Interviewer: The target is a hemerythrin-like domain-containing protein from Sulfurimonadaceae, possibly a single domain of it: MIDFAQLPKVAYEEMNQVHAEEVELLNRLEVLLSVPAVDSDAVDAVLEEMMVHTRGHFGNEERLMREVGFPAYPMHQGEHARALNEMQFVIADWRNRLDKVALRSYFLETIPAWLHQHIATMDTMTARFICMHKGC

The starting design is a 78-residue minibinder: SREEAIRQMKELIPLFPRLIAKQDRLNAEANAPKDAVFDKLSPEQQEKHRATKARQARESRTEYEMLAALERYYRSLQ

The predicted pose of the binder on its target:
């Protein structure tokens, strides 16, 4: 179980809410992957919801960065694009091979570690800049 | 405003030592002699370990580049 209270919080509160929603989706996935006979249709539904949520979250952050003229936009957007491509590849591989060990490793080990680091560094710097220009 | 830029700069400066220390740790891990535990891992586990380290190193370089871009921006407001 991934604990939302352990993720760093950033100065722009809207981002904190979206990060909590990402953790909730990961926790739903963890439950589905914890049983011996995995319901692959239920897993696919959560993965689709996760992709839609992640695309929307990254797109909204990128919109905010453009609105305020964030100087490091290319670096932050570039990491978003890399992460989305990686996630999309892992989901496609799951659909082809139904390898729940690989899926579990990525979404319950790799993604939480990436999310923690991404929020602590890139999102923290971005939120501070947004708040400087929009007020928080 | 110049006062806001100075304040933001002061909050960014402490992050550089953290990123430098992270880079040093990742470099040390990449250059460390492999131990018996690593050698007993399956080829798949070894590749996962290497991929994790490569991802961490890339992320750290990108973080540093972001901080450098922000530092240049805030200095330009002086």
């Amino acid at each position: 179980m991934i604990d939302f209270a352990q993720l760093p919080k950033v100065a722009y509160e809207e981002m904190n809410q979206v990060h909590a929603e990402e953790v909730e989706l990961l926790n739903r996935l963890e439950v589905l992957l914890s049983v011996p006979a995995v319901d692959s249709d239920a897993v696919d539904a959560v993965l689709e919801e996760m992709m839609v949520h992640t695309r929307g979250h990254f797109g909204n952050e990128e919109r905010l960065m453009r609105e305020v003229g964030f100087p490091a936009y290319p670096m932050h957007q570039g990491e978003h694009a890399r992460a989305l491509n990686e996630m999309q590849f892992v989901i496609a591989d799951w659909r082809n091979r139904l390898d729940k060990v690989a899926l579990r490793s990525y979404f319950l080990e790799t993604i939480p570690a990436w999310l923690h680091q991404h929020i602590a560094t890139m999102d923290t710097m971005t939120a501070r800049f947004i708040c400087m220009h929009k007020g928080c | 405003s110049r006062e806001e830029a100075i304040r933001q700069m002061k909050e960014l400066i402490p992050l550089f030592p953290r990123l430098i220390a992270k880079q040093d740790r990742l470099n040390a891990e990449a250059n460390a002699p492999k131990d018996a535990v690593f050698d007993k891992l399956s080829p798949e586990q070894q590749e996962k370990h290497r991929a994790t380290k490569a991802r961490q190193a890339r992320e750290s370089r990108t973080e540093y580049e972001m901080l450098a871009a922000l530092e240049r921006y805030y200095r330009s407001l002086q």

Where do the two meet?

Designer: The site is mostly helical. It includes a target loop, F70, P71 and A72, and nonpolar helix residues such as M75, M122, M125, F129 and M132. The target also presents polar and charged groups, including E79, R82, Q117, T121 and R128. The binder starts out relying mainly on its second helix, with a few contacts from the first. All structures and binding effects here come from a prediction model, not from experiments.

Interviewer: The first step combines Q8Y, R55H and L70F. What happens?

Designer: The combination is predicted to weaken binding, so the start remains the incumbent, our best design so far. Binder Q8, on the first helix, grazes target R128 and M132. On the second, R55 rests against target T110, and L70 against target F70, P71 and M125. The variant cannot be placed reliably, and no single mutation can take the blame.

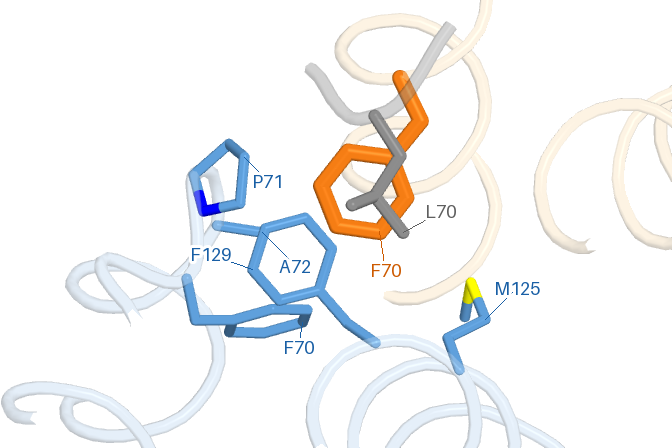
L70F is overlaid on the earlier pose near target F70, P71 and M125, with the old side chain gray, the new one orange and target residues blue. The close-ups each come from a single predicted structure, whose polar contacts are dashed; some don't hold up in repeat predictions, and the text doesn't count them.

Interviewer: What about M66P, in the second helix?

Designer: It underperforms in silico. Binder M66 nestles among target F70, A72, M75, H76, M122 and M125, while the proline variant has no dependable pose. Proline lacks methionine's reach and its backbone hydrogen bond donor, so it probably costs both packing and helix regularity.

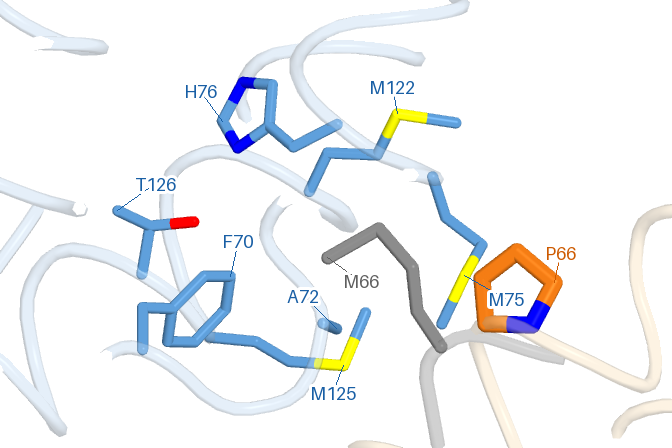
M66P is overlaid on the earlier pose among target F70, M75, H76, M122 and M125.

Interviewer: And T62V, A69M and L70F together?

Designer: They are computed to be unfavorable. Along the second helix, binder T62 meets target M75 and M122, A69 meets target A72, and L70 lies against the target's loop. The new arrangement is uncertain. Larger side chains may crowd that loop, but although L70F appears again, it is not isolated here either.

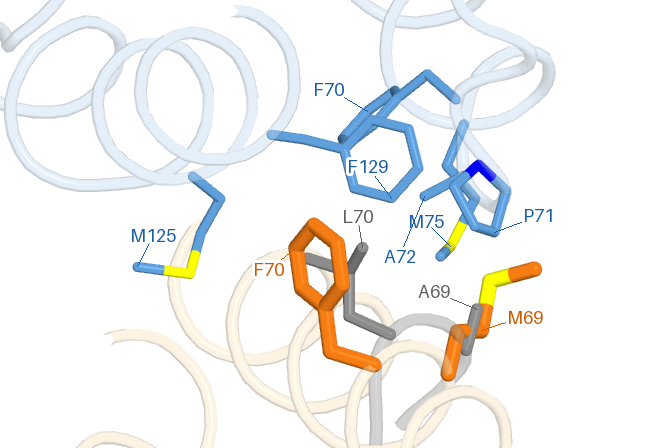
L70F and A69M appear with target F70, P71, A72 and M125.

Interviewer: How does T62Y do alone?

Designer: It is less likely to bind, by the model. The binder's compact threonine fits against target M75 and M122, and with tyrosine no trustworthy pose emerges. The ring may simply be too large for that space.

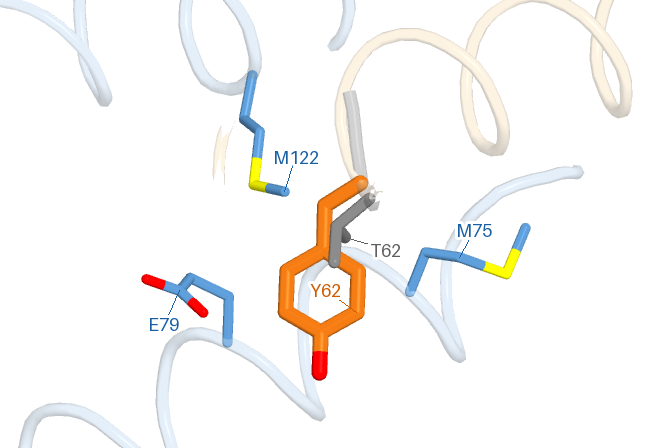
T62Y is shown beside target M75, E79 and M122.

Interviewer: What does the charge reversal R50E do?

Designer: It is predicted to strengthen binding greatly, and the variant becomes the incumbent. Neither arginine nor glutamate at this second-helix position keeps a contact with the target. The changes appear on the first helix: binder M9 and L12 now lean on target R128, and F16 on target M125. Meanwhile binder E4 leaves target M132, and E11 loses its salt bridge to target R128. Altered charge within the binder might influence how its helices sit, but no direct contact explains the gain.

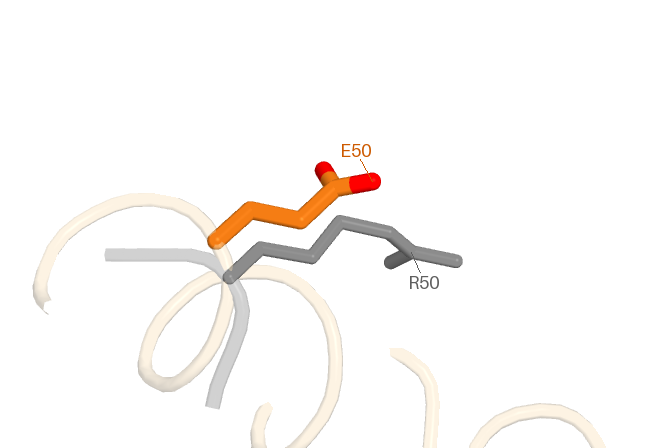
R50E is shown with no target residue near enough to draw.

Interviewer: With E50 carried forward, what comes of L12W?

Designer: That variant is far inferior by the score. Binder L12, on the first helix, touches target R128, and tryptophan reaches M125 as well. However, binder F16 loses target M125, while Q23 and N27 lose target Q117. The bulky ring seems to win its contact at the expense of others along the helix.

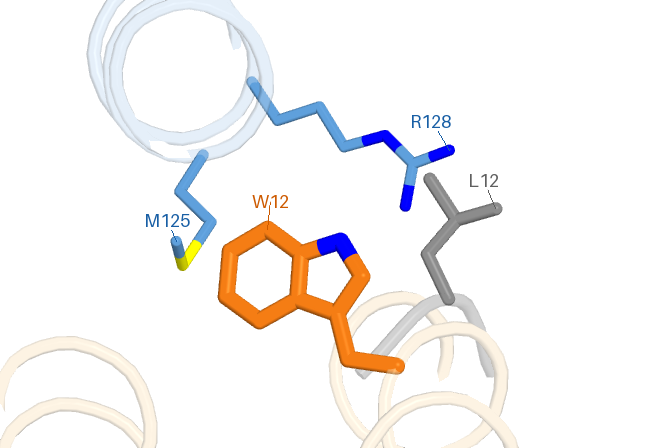
L12W appears with target M125 and R128.

Interviewer: And Y73K, toward the end of the second helix?

Designer: It is computed to be strongly unfavorable. Binder Y73 lies against target P71 and F129, whereas lysine retains only P71. The salt bridge from binder E59 to target R82 also disappears. A flat aromatic face probably suits those two rings better than a flexible, charged chain does.

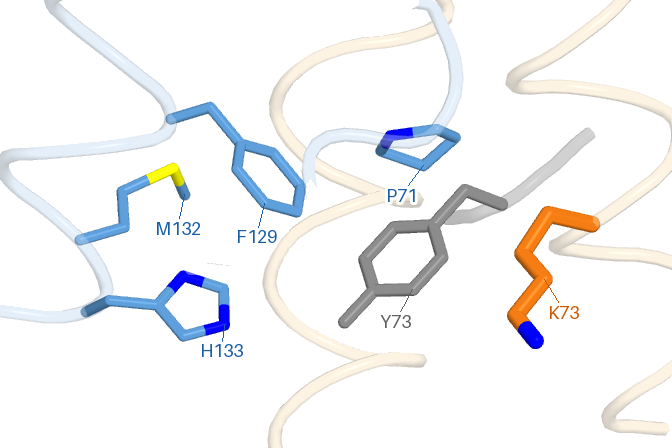
Y73K is drawn with target P71, F129, M132 and H133.

Interviewer: What follows from I20E?

Designer: It underperforms badly in silico. On the first helix, binder I20 only brushes target T121 and M125. Glutamate holds no contact, and binder M9, F16 and Q23 lose packing too. A charge is probably costly so near the target's methionine, even where the original contact is light.

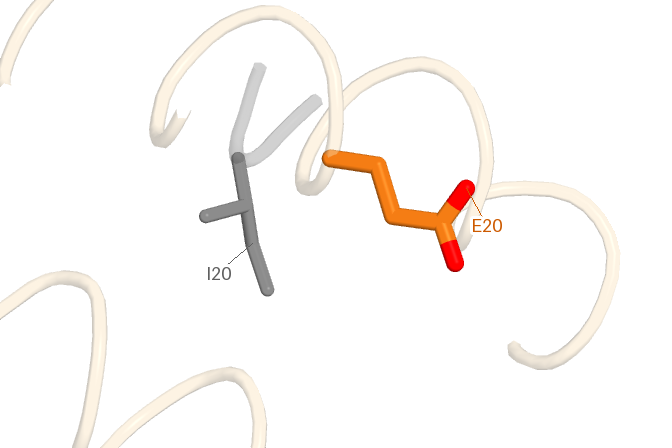
I20E is shown with the old binder overlaid on the new pose and no target residue within drawing range.

Interviewer: How about E59Q, on the second helix?

Designer: It is superior by the score and joins the incumbent. Binder E59 has a salt bridge to target R82 and a hydrogen bond to W114, but it also sits against the target's negative E79. Glutamine instead packs against target W114 and Q117. Elsewhere, binder M9, L19 and Q23 gain target F129, T124 and T121, respectively. Relief from repulsion plausibly outweighs the lost bonds.

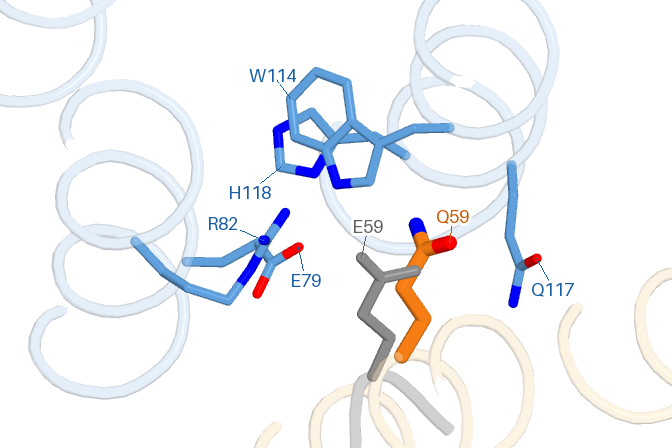
E59Q appears among target E79, R82, W114 and Q117.

Interviewer: On that background, what does I6E do?

Designer: It is predicted to weaken binding sharply. Neither side chain holds onto the target, yet binder M9, L12 and F16, on the same first helix, lose target F129, R128 and M125. New salt bridges elsewhere do not compensate. The isoleucine may support the binder's own fold, though these contacts cannot establish that.

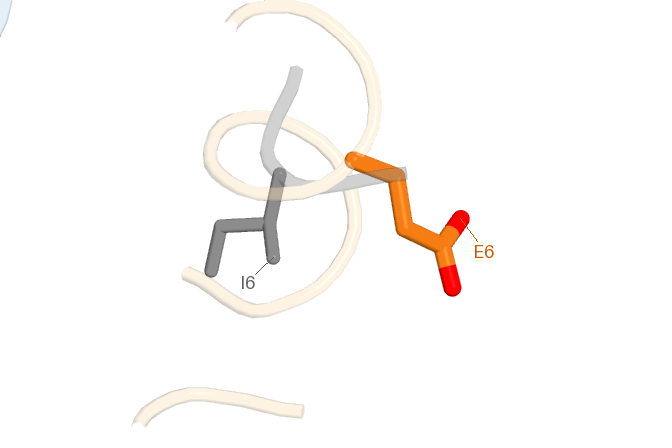
I6E is shown with the old binder superimposed on the new pose and no target residue close enough to include.

Interviewer: And R58Q?

Designer: Predicted binding is essentially unchanged, so the incumbent stays. Binder R58, on the second helix, pairs with target E79 but also lies against the like-charged R82. Glutamine gives up both, and binder R55 now approaches target R82. The lost attraction and the shifts in repulsion may roughly cancel.

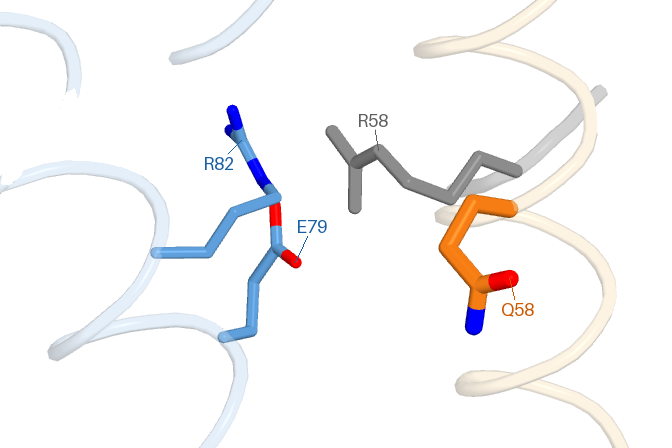
R58Q is drawn beside target E79 and R82.

Interviewer: What happens with L70Q?

Designer: The design becomes much less likely to bind, by the model. Binder L70 covers target F70, P71 and M125, and the glutamine variant has no reliable placement. Because the two side chains are fairly similar in size, polarity against this oily patch is the likely problem.

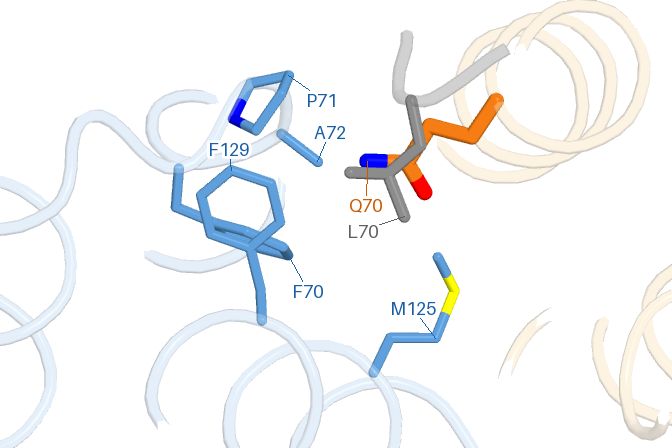
L70Q appears with target F70, P71, M125 and F129.

Interviewer: The next step combines P14A, L15E and R55S. How does it fare?

Designer: It outperforms the incumbent in silico, and all three mutations are kept. On the first helix, position 14 stays clear of the target, while E15 forms a salt bridge to target R128 where leucine had no lasting contact. On the second, serine drops the faint contacts of binder R55 with target T110, A113 and W114, and binder E65 picks up target M75. Replacing proline could also steady the first helix, but the contributions cannot be separated.

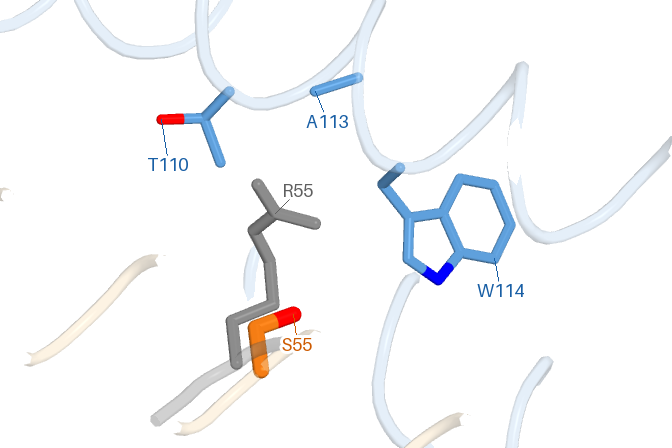
R55S is shown near target T110, A113 and W114.

Interviewer: What about A5L, early in the first helix?

Designer: It comes out level by the score and is not kept. Binder A5 skims target M132, and leucine skims both M132 and H133, while binder L12 loses target M132. The added bulk appears to buy no firm packing.

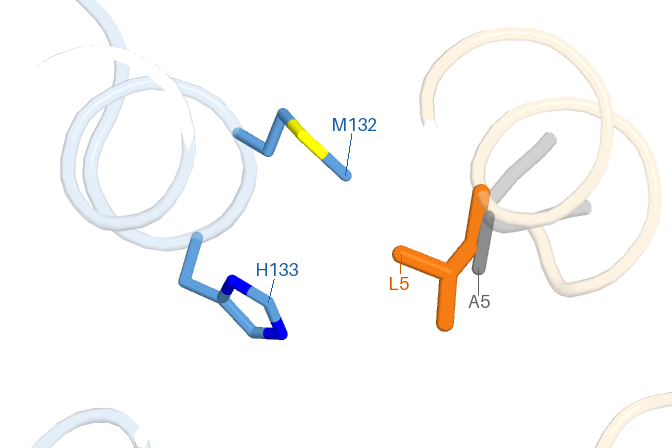
A5L appears beside target M132 and H133.

Interviewer: And E15P?

Designer: It is computed to be about neutral, so E15 stays. Proline gives up the salt bridge and merely grazes target R128, while binder L12 and L19 gain target F129 and T121. Either that packing compensates or the bridge contributes little, which cautions against crediting it for the earlier gain.

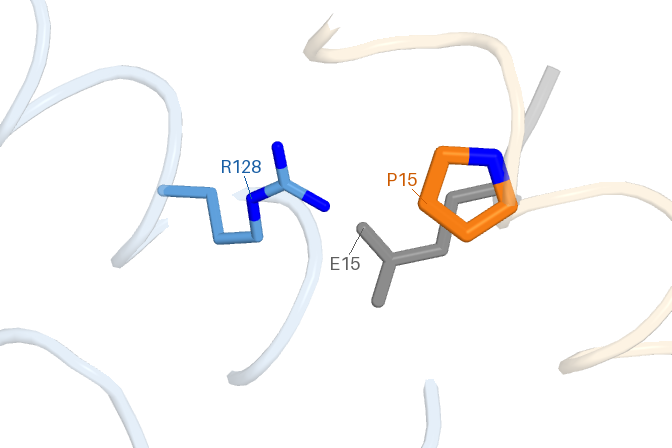
E15P is drawn with target R128.

Interviewer: What does F16D do next door?

Designer: A large weakening of binding is predicted. Binder F16 rests on target M125 and R128, but aspartate holds neither, despite being opposite in charge to the arginine. Binder Q8 and L12 also lose target M132, and the E15 salt bridge breaks. This spot appears to need a broad nonpolar surface.

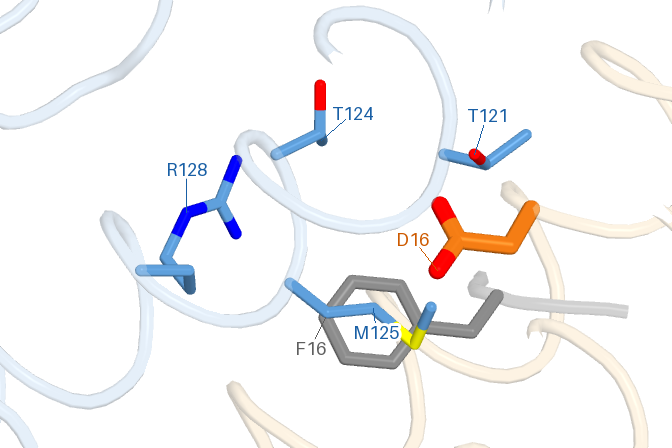
F16D appears with target T121, T124, M125 and R128.

Interviewer: How do E15I, E63Y and E65A fare together?

Designer: They are far inferior by the score. Binder I15 loses the bridge to target R128, and A65 loses target M75. On the second helix, binder E63 hydrogen bonds to target Q117 and T121, whereas tyrosine keeps only the packing against M122, and the pose shifts. Since position 15 tolerates proline, I suspect the second-helix changes, although neither is isolated.

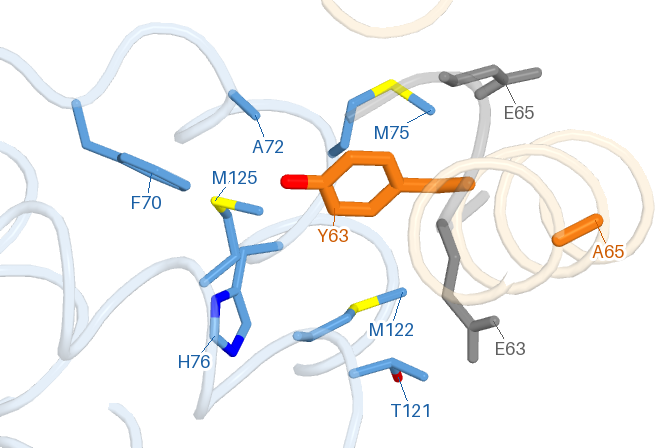
E63Y and E65A are shown with target M75, T121, M122 and M125.

Interviewer: What about L12R?

Designer: It underperforms in silico. Binder L12 contacts target R128 and M132, while arginine keeps only R128. Despite new hydrogen bonds elsewhere, binder L19 loses target T124 and Q59 loses target W114. Taken with the tryptophan result, this suggests that position 12 suits a medium-sized nonpolar side chain.

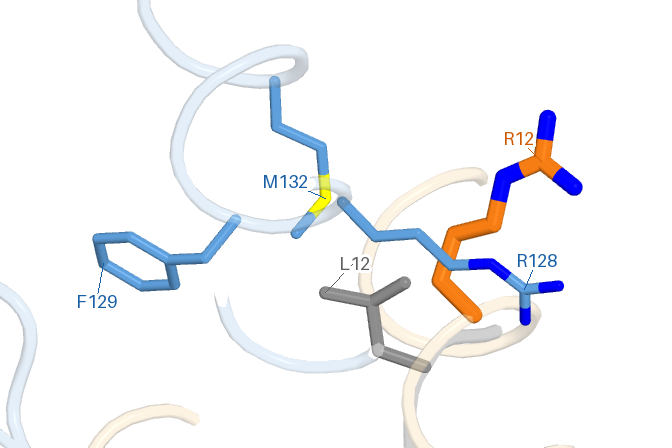
L12R is drawn near target R128, F129 and M132.

Interviewer: And Q23M, S60V and E63Y?

Designer: That set is computed to be highly unfavorable. On the first helix, methionine preserves the packing of binder Q23 against target Q117 and T121. On the second, valine loses serine's light touch on target Q117, and Y63 lies against target T121, M122 and M125 without glutamate's hydrogen bonds. Binder E15 and F16 also let go of target R128. Both variants containing E63Y fall far behind, which implicates it without proving it responsible.

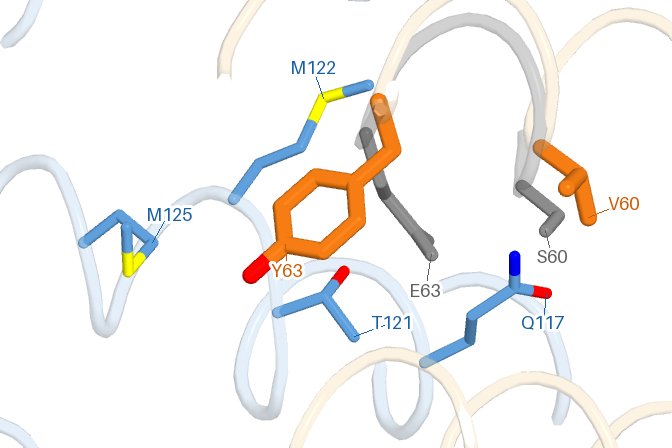
E63Y and S60V appear with target Q117, T121, M122 and M125.

Interviewer: Which design stands as the best overall?

Designer: The one carrying P14A, L15E, R50E, R55S and E59Q: SREEAIRQMKELIAEFPRLIAKQDRLNAEANAPKDAVFDKLSPEQQEKHEATKASQARQSRTEYEMLAALERYYRSLQ

It is far more likely to bind than the start, by the model, and its interface is predicted with confidence.

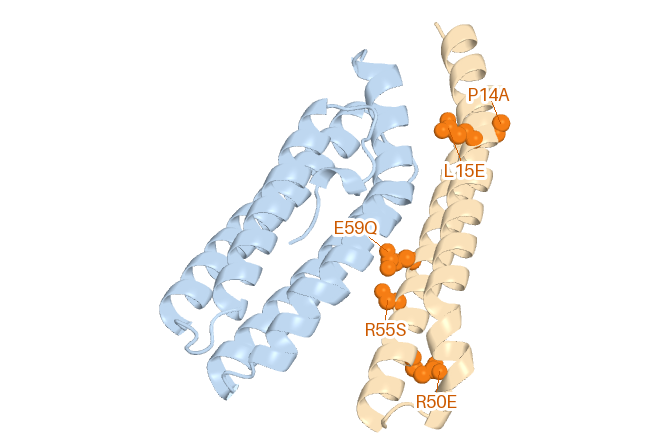
The final complex shows the target in pale blue and the binder in pale orange, with side chains that differ from the start as orange spheres.

Interviewer: So what does this target want from a binder?

Designer: The predictions favor nonpolar packing from both helices. On the second, binder M66 fills the patch around target M75, M122 and M125, with a compact T62 beside it. A leucine at 70 and an aromatic ring at 73 cover the target's loop and F129. On the first helix, they favor a medium-sized L12, an aromatic F16 and a nonpolar I20 along target M125, R128 and M132.

Around that core, the favored design has a neutral glutamine at 59 near target E79, and keeps binder E63 hydrogen bonded to target Q117 and T121. The salt bridges from binder 15 and 58 look dispensable. Away from the interface, glutamate is strongly preferred to arginine at binder 50, yet strongly disfavored in place of I6.

The predictions argue against proline at binder 66, large rings at 12 or 62, and polar or charged replacements at 12, 16, 20, 70 or 73. An added contact is not expected to help if it displaces the packing around it.